# Side-chain changes in a minibinder against a phasin family protein

The site on this target, a phasin family protein from Desulfuromonadaceae, poses a problem of mixed chemistry. Its helices interleave hydrophobic side chains with threonines and positive charges, and its loops offer prolines and exposed backbone. A binder must cover the nonpolar patches without burying polar groups that have no partner.

Target sequence: MQEENEPKTEKKSNIEEMWNTALKTTQDTVKSLVRPATCYVQAAQKKIELTILSRKIAMAQSDLGKRIDQARDNQVANVFEDAEVKAALETLDPLKKTAAKLKEEIDNLQNQVCPAPPEDNEPKA

Starting binder, 64 residues: MSKKELFKLIDKIEDLNLATIDAMMDEVKAAGGDDEEEELEELDDLKKDAREAAKYLRKIAKAQ

The two are predicted to dock like this:
């Protein structure tokens, strides 16, 4: 009796798809609000994005470690001149720069005064 | 857009944010690392932030 294998990388691809959909839905929704007091949504979503990015950085660091180990096993004189090690660094460096910028944006949002939500008990007329 | 449609979009935002965090929690559980409990606690706190953001959006939508 034979059963077909399922792909095992779907969770990582699924997270990025879900997140892109979340960001697009947020953009569409914010356009329909009278006043974009979206500060709380921005803070929450940037924190989610930073968490996704931090996990991606950890995987890229693990890959870099693997490439350095392989270059050493292949007796490369300077492992940082190995093509695979260089490629891994080219993947990792931009991710780290993006994460640092995102941390700064989150800190700025947390330090600013967000507009208070409208009071539920205030009459309109 | 109608108020009903706006509330549905806000629900969708919250659901997508929470589903993204839940997917990361599933990855943490599958990895089973030494820091599992701490990582799950941080993700639970992030879920609270996502719920509060949706609550804020609903207050804005209700007022308009």

All structures and binding changes described here are computational predictions, not observations.

The binder has two main helices. The first lies along the target from Ile15 to Thr29 and also reaches target Gln45, Ile48 and Arg55. The second runs past target Lys47, Val41 and Tyr40 toward the loops around Leu33 and Pro117. Each trial mutates the parent, meaning the best design at that point, and is compared with it. Mutations always refer to the binder.

## Trial 1: Phe7Tyr + Asp22Asn + Lys55Arg

Should Phe7Tyr + Asp22Asn + Lys55Arg be adopted, the target is predicted to be held about equally tightly. None of these helical positions makes lasting contact with the target before or after mutation, which probably explains why an added hydroxyl, a neutralized acid and an exchanged base matter so little. The starting design remains the parent.

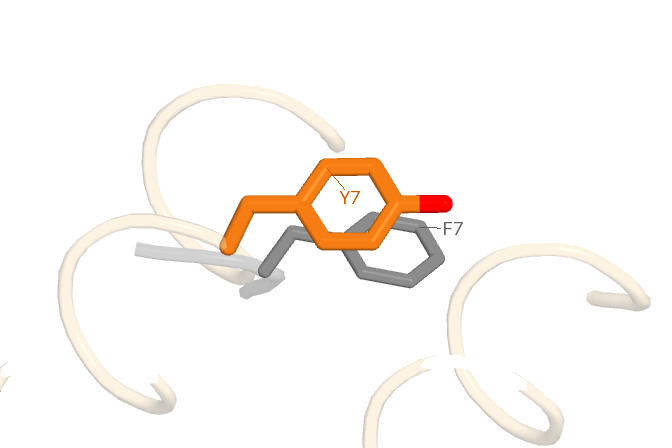
Phe7Tyr, with the old side chain in gray and the new in orange; target residues, blue in the close-ups, are too distant to appear here. Here and below, any dashes link polar atoms that lie close in one sampled model; the text follows the consensus of the predictions, so the two can differ.

## Trial 2: Tyr56Leu + Gln64Asn

Against the target, Tyr56Leu + Gln64Asn makes for a much worse predicted binder. Tyr56, in the second helix, rests against target Tyr40 and Pro117 and hydrogen-bonds to the backbone of Pro115. Leucine keeps the nonpolar contacts and adds target Val41, but cannot form that bond. At the C-terminus, Gln64 bonds to the backbone of target Ser32 and Val34, whereas Asn64 here makes no stable contact. Binder Ile60 and Ala63 also leave target Pro118, suggesting that this whole end loosens. Neither mutation is kept.

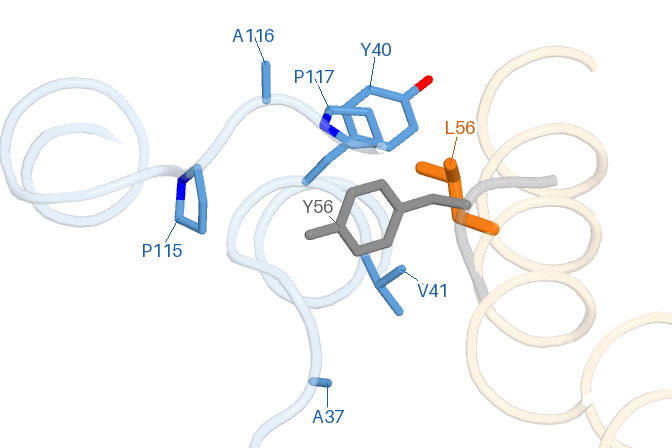
Tyr56Leu beside target Tyr40, Val41, Pro115 and Pro117.

## Trial 3: Ile13Thr + Ala19Ile + Thr20His

When Ile13Thr + Ala19Ile + Thr20His is introduced into the parent, predicted binding is greatly weakened, and no reliable complex emerges. In the parent's first helix, Ile13 spans target Thr25, Thr26 and Thr29, Ala19 grazes Met18, and Thr20 sits against Trp19. Shrinking the first while enlarging the other two may stop the helix from lying flat, though their effects cannot be separated. The parent stands.

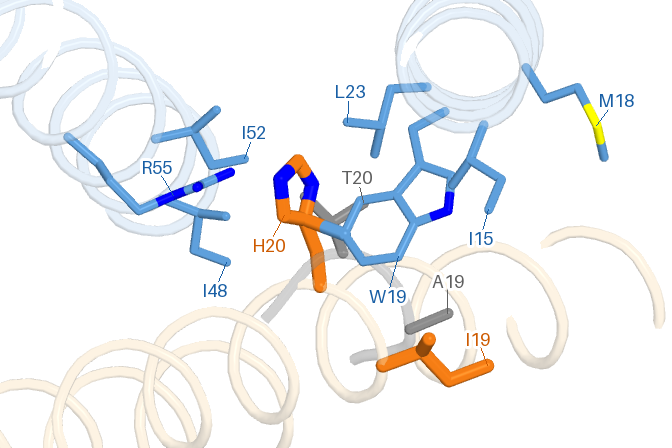
Thr20His and Ala19Ile near target Ile15, Met18 and Trp19.

## Trial 4: Leu46Trp + Lys62Tyr + Gln64Ile

Should Leu46Trp + Lys62Tyr + Gln64Ile be adopted, the target is expected to be held far more weakly, with no dependable placement of the binder. Leu46, in the second helix, normally fits against target Lys47 and Ile48, where an indole may be too large. Isoleucine at 64 lacks the amide that bonds to the target's loop, while Lys62 has no regular partner to lose. All three are discarded.

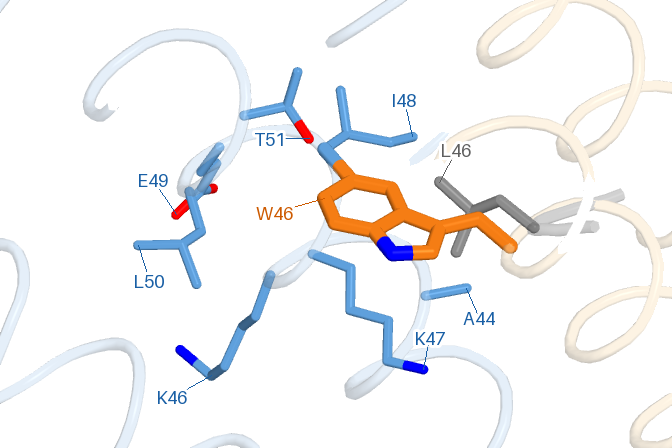
Leu46Trp among target Ala44, Lys47, Ile48 and Thr51.

## Trial 5: Leu16Gln + Asp49Leu

Against the target, Leu16Gln + Asp49Leu yields a much poorer binder in the prediction. Leu16 covers target Thr21 and Ala22; glutamine keeps Ala22 and trades Thr21 for a hydrogen bond to Thr25. Leu49 still touches target Lys47 but gives up the aspartate's salt bridge to it. Elsewhere, binder Glu39 pairs with target Arg55, but binder Asn17, Ile21 and Ala53 lose target Gln45, Ile48 and Val41, respectively. The new interactions apparently fail to repay the disturbed center of the interface, and the parent is unchanged.

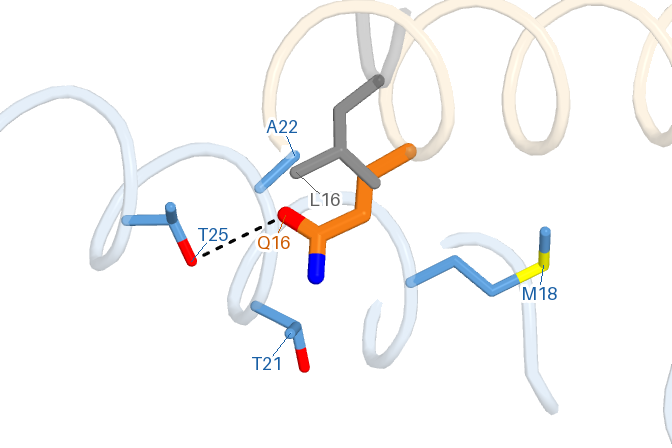
Leu16Gln facing target Met18, Thr21, Ala22 and Thr25.

## Trial 6: Asp44Glu + Ile60Ser

When Asp44Glu + Ile60Ser enters the parent, computed binding is improved. Position 44 stays clear of the target with either acid. Ile60, late in the second helix, lies against target Leu33 and Pro118, while serine only brushes Leu33 and Ala37. Binder Glu27 also loses target Ile15, and binder Ala63 loses Pro118. These contacts do not explain the gain, although a small polar residue might sit more easily beside the loop backbone. This design becomes the parent.

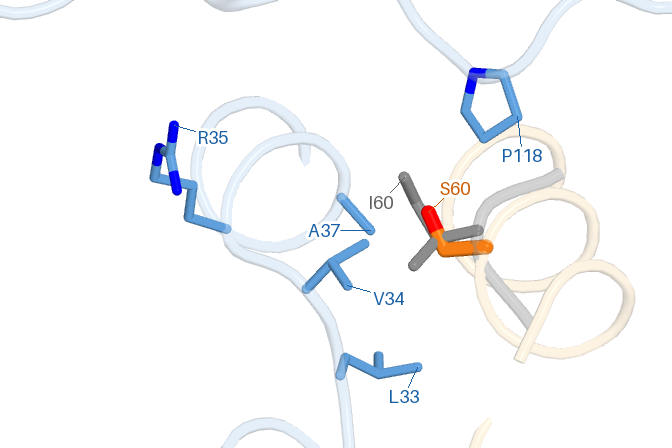
Ile60Ser near target Leu33, Arg35, Ala37 and Pro118.

## Trial 7: Met24Leu + Glu52Gly + Gln64Asn

Should Met24Leu + Glu52Gly + Gln64Asn be adopted, the target is predicted to be held more tightly. Leu24, in the first helix, keeps methionine's contacts with target Thr51 and Ile52 but not Arg55. Nearby, binder Glu27 regains target Ile15 and adds a backbone hydrogen bond with Arg55. Position 52 touches the target in neither form, though its neighbor Ala53 now reaches target Tyr40.

Asn64 preserves the bonds to the backbone of target Ser32 and Val34 and adds side-chain packing against Val34. Its detachment in trial 2 therefore seems to depend on its surroundings. The compact leucine may help the helix settle, but no mutation can be credited alone. All three pass into the new parent.

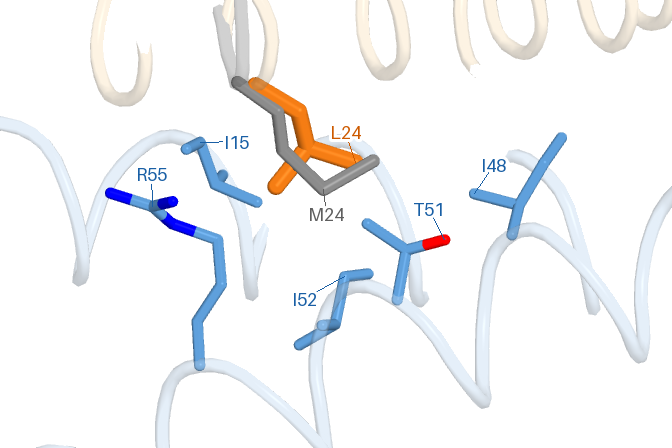
Met24Leu among target Ile15, Ile48, Thr51, Ile52 and Arg55.

## Trial 8: Leu24Glu + Leu46Ile

Against the target, Leu24Glu + Leu46Ile makes for a far worse predicted binder, one with no convincing bound arrangement. Glutamate would bring a charge to the largely nonpolar patch at target Thr51 and Ile52, which Arg55 nearby may not offset. The β-branched Ile46 could also fit target Lys47 and Ile48 less well than leucine. Both leucines stay.

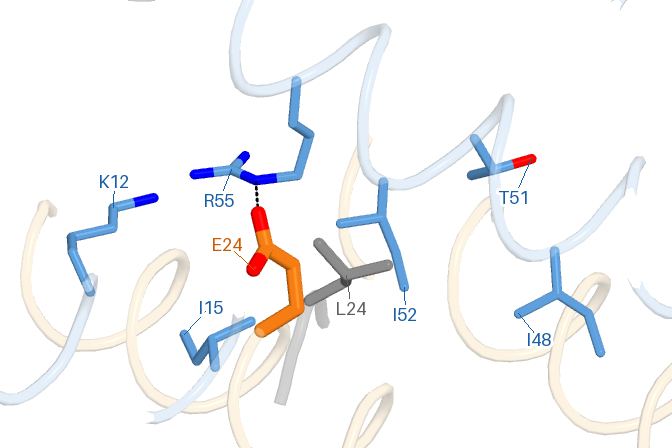
Leu24Glu near target Ile15, Thr51, Ile52 and Arg55.

## Trial 9: Ala50Phe + Tyr56Asp + Ala63Gln

When Ala50Phe + Tyr56Asp + Ala63Gln is introduced, modelled binding is weakened. Ala50 only skims target Ala44, whereas phenylalanine reaches Val41, Ala44 and Ile48, and the first helix gains contacts too. However, Asp56 abandons target Tyr40 and Pro117 for a faint touch on Ala37, and Gln63 loses Pro118. Binder Lys59 and Ser60 also release target Pro117 and Leu33. Losses at the loops seem to outweigh the added central packing, so the parent is retained.

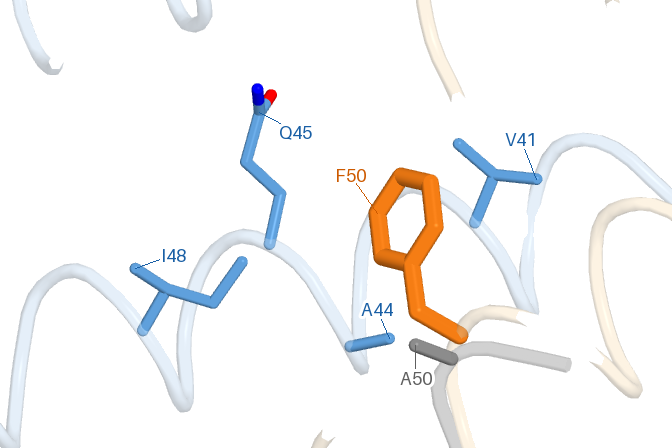
Ala50Phe against target Val41, Ala44, Gln45 and Ile48.

## Trial 10: Ile21Ala + Leu24Phe + Lys59Gln

Should Ile21Ala + Leu24Phe + Lys59Gln be adopted, the target is expected to be held much more weakly, and the binder's position becomes uncertain. Alanine would strip away Ile21's cover of target Ile48, phenylalanine may crowd target Thr51 and Ile52, and glutamine shortens the chain that lies against target Pro117. Any of these could contribute, and none is kept.

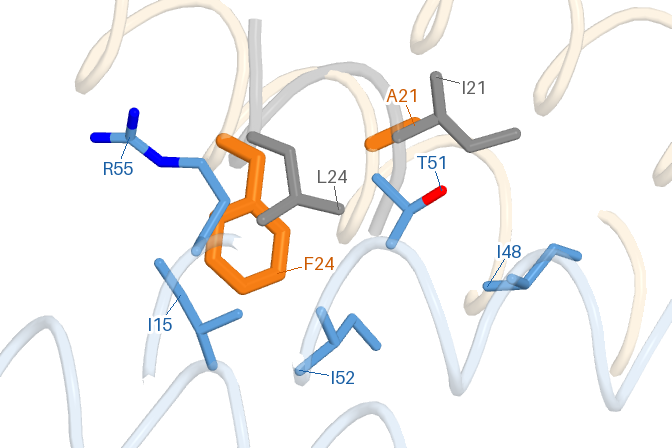
Leu24Phe and Ile21Ala facing target Ile48, Thr51 and Ile52.

## Trial 11: Met1Arg + Ile21Met + Tyr56Trp

Against the target, Met1Arg + Ile21Met + Tyr56Trp gives a worse binder by prediction. At the N-terminus, Arg1 adds a hydrogen bond to the existing contact with target Ser32, and Met21 still meets target Ile48. Trp56 spreads across target Thr38, Tyr40 and Pro115 through Pro118, bonding to the backbone of Pro115 and Ala116. Yet binder Lys59 and Ala63 lose their target prolines, and binder Lys12 loses target Thr25. The indole may win its contacts by displacing its neighbors. The parent stands.

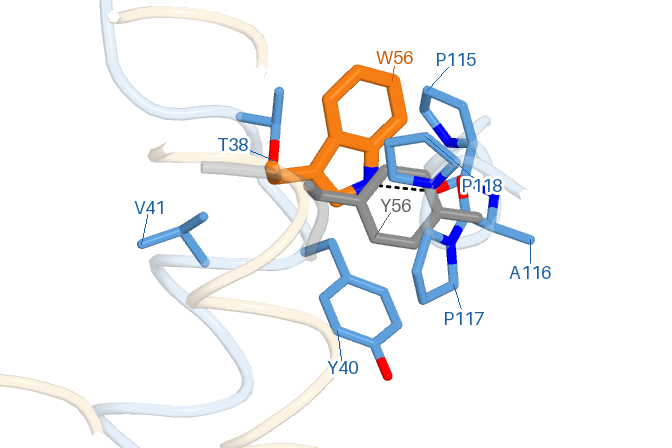
Tyr56Trp beside target Thr38, Tyr40 and Pro115 through Pro118.

## Trial 12: Ala50Trp + Leu57Ile

When Ala50Trp + Leu57Ile is placed in the parent, predicted binding falls sharply. Trp50 extends alanine's light contact with target Ala44 to Val41 and Gln45, and Ile57 adds target Leu33 to leucine's contact with Val41. As in trial 9, the first helix gains contacts while binder Met1, Lys59 and Ser60 lose target Ser32, Pro117 and Leu33. This shared pattern suggests that a large ring at 50 levers the binder away from the loops. Both mutations are dropped.

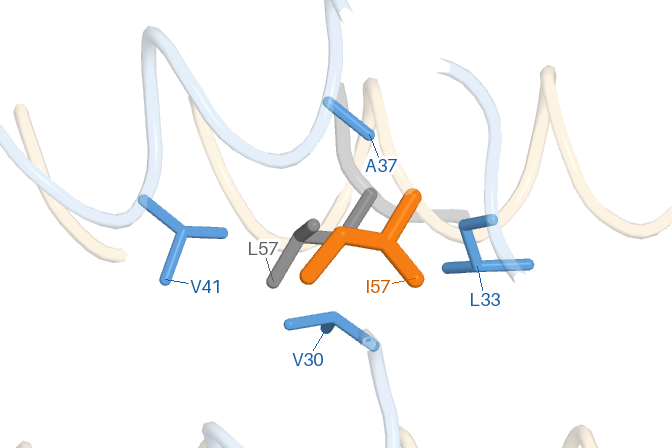
Leu57Ile near target Val30, Leu33, Ala37 and Val41.

## Trial 13: Ala53Phe + Tyr56Phe

Should Ala53Phe + Tyr56Phe be adopted, the predicted hold on the target is far weaker, with no trustworthy complex. Ala53 already sits close against target Tyr40 and Val41, probably leaving little room for a ring. Phe56 removes the hydroxyl from the residue between target Tyr40 and Pro117, which may add to the cost. The parent is unchanged.

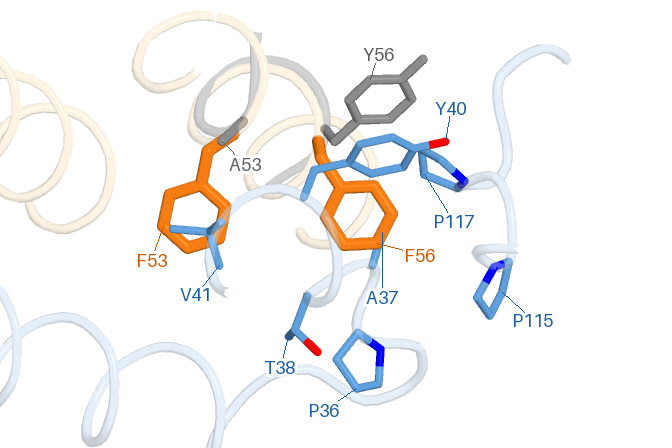
Ala53Phe and Tyr56Phe, laid onto the parent's pose, near target Tyr40, Val41 and Pro117.

## Trial 14: Met1Leu + Tyr56Phe + Ala63Gly

Against the target, Met1Leu + Tyr56Phe + Ala63Gly makes for a much worse computed binder. Leu1 keeps only a trace of the contact with target Ser32. Phe56 stays on target Tyr40 but exchanges Pro117 for Ala37, and Gly63 lacks the methyl that meets target Pro118. Binder Ser60 loses both target Leu33 and the hydrogen bond that it makes in the parent to the backbone of Arg35. Glycine may also fray the helix end. None of the three is kept.

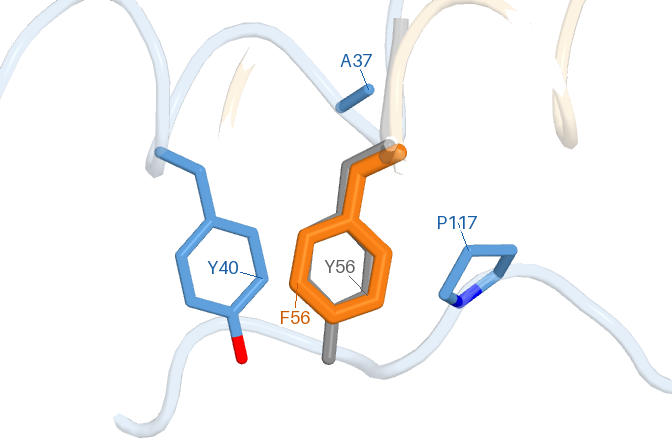
Tyr56Phe with target Ala37, Tyr40 and Pro117.

## Trial 15: Glu27Tyr + Asn64Met

When Glu27Tyr + Asn64Met is introduced into the parent, binding is predicted to weaken greatly. Tyr27 still touches target Ile15 but forfeits the salt bridge and backbone hydrogen bond with Arg55, which pairs with binder Glu39 instead. Met64 retains target Leu33 but loses the bonds to Ser32 and Val34. Binder Leu9, Lys12 and Asn17 also lose target Thr29, Thr25 and Gln45. Removing polar anchors at opposite ends plausibly lets the first helix slip. The parent stands.

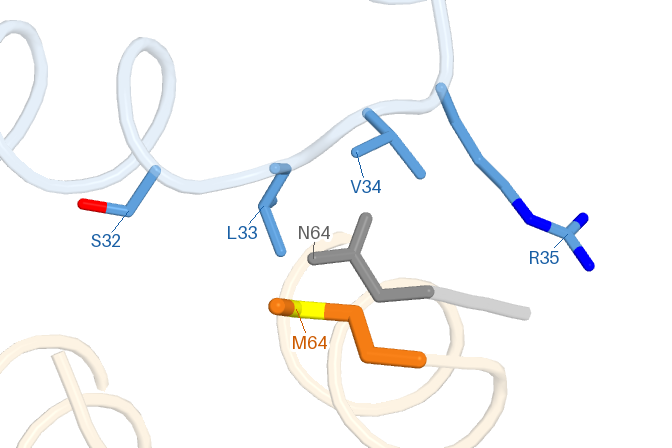
Asn64Met beside target Ser32, Leu33, Val34 and Arg35.

## Trial 16: Asn17Arg + Ser60Leu + Asn64Val

Should Asn17Arg + Ser60Leu + Asn64Val be adopted, the target is expected to be held far more weakly, and no bound structure is well defined. Asn17 bonds to target Gln45 beside Ile48, a central spot that may not accommodate a long, charged arginine. Leucine and valine lack the polar groups that serine and asparagine present to the target's backbone from Ser32 to Arg35. The parent is retained.

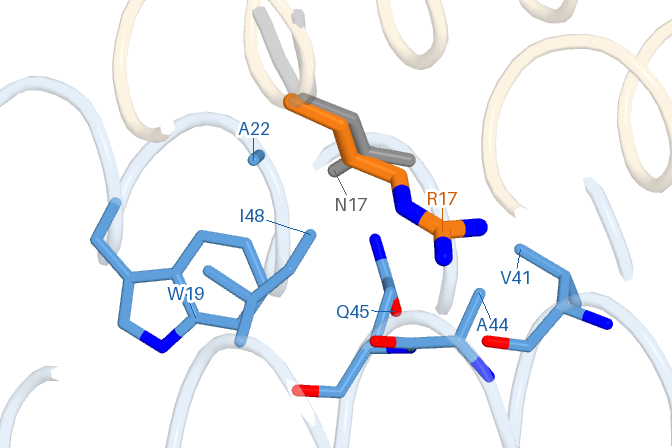
Asn17Arg, laid onto the parent's pose, among target Trp19, Ala22, Gln45 and Ile48.

## The resulting design

The best design is that of trial 7, carrying Met24Leu + Asp44Glu + Glu52Gly + Ile60Ser + Gln64Asn. It is predicted to bind far better than the start, with a confidently modelled interface.

Final sequence: MSKKELFKLIDKIEDLNLATIDALMDEVKAAGGDDEEEELEELEDLKKDARGAAKYLRKSAKAN

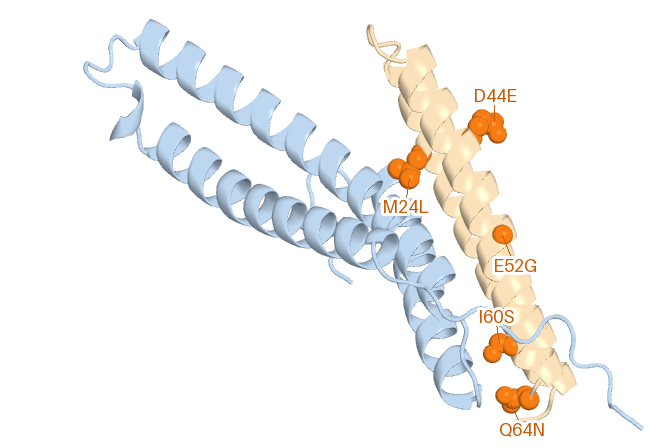
The final complex, with the target in pale blue, the binder in pale orange and the side chains that differ from the start as orange spheres.

## What the predictions favor for this target

Because every trial combines mutations, these preferences are inferences. The predictions favor a core of medium-sized aliphatic binder residues: Ile13 and Leu16 along the target's threonine-rich helix, Ile21, Leu24 and Leu46 around target Ile48 to Ile52, and Leu57 on target Val41. Small residues suit binder positions 50, 53 and 63, and tyrosine suits 56, between target Tyr40 and Pro117.

They also favor polar groups with specific partners. Binder Glu27 and Asp49 pair with target Arg55 and Lys47, and binder Asn17 with target Gln45. A serine at 60 and an amide at 64 meet the target's loop backbone from Ser32 to Arg35.

Best avoided are large rings at 24, 46, 50 or 53, polar or charged replacements in the aliphatic core, and hydrophobic replacements for the polar anchors. Extra contacts at one position offer little predicted benefit when the binder loses its hold on the loops around target Leu33 and Pro117.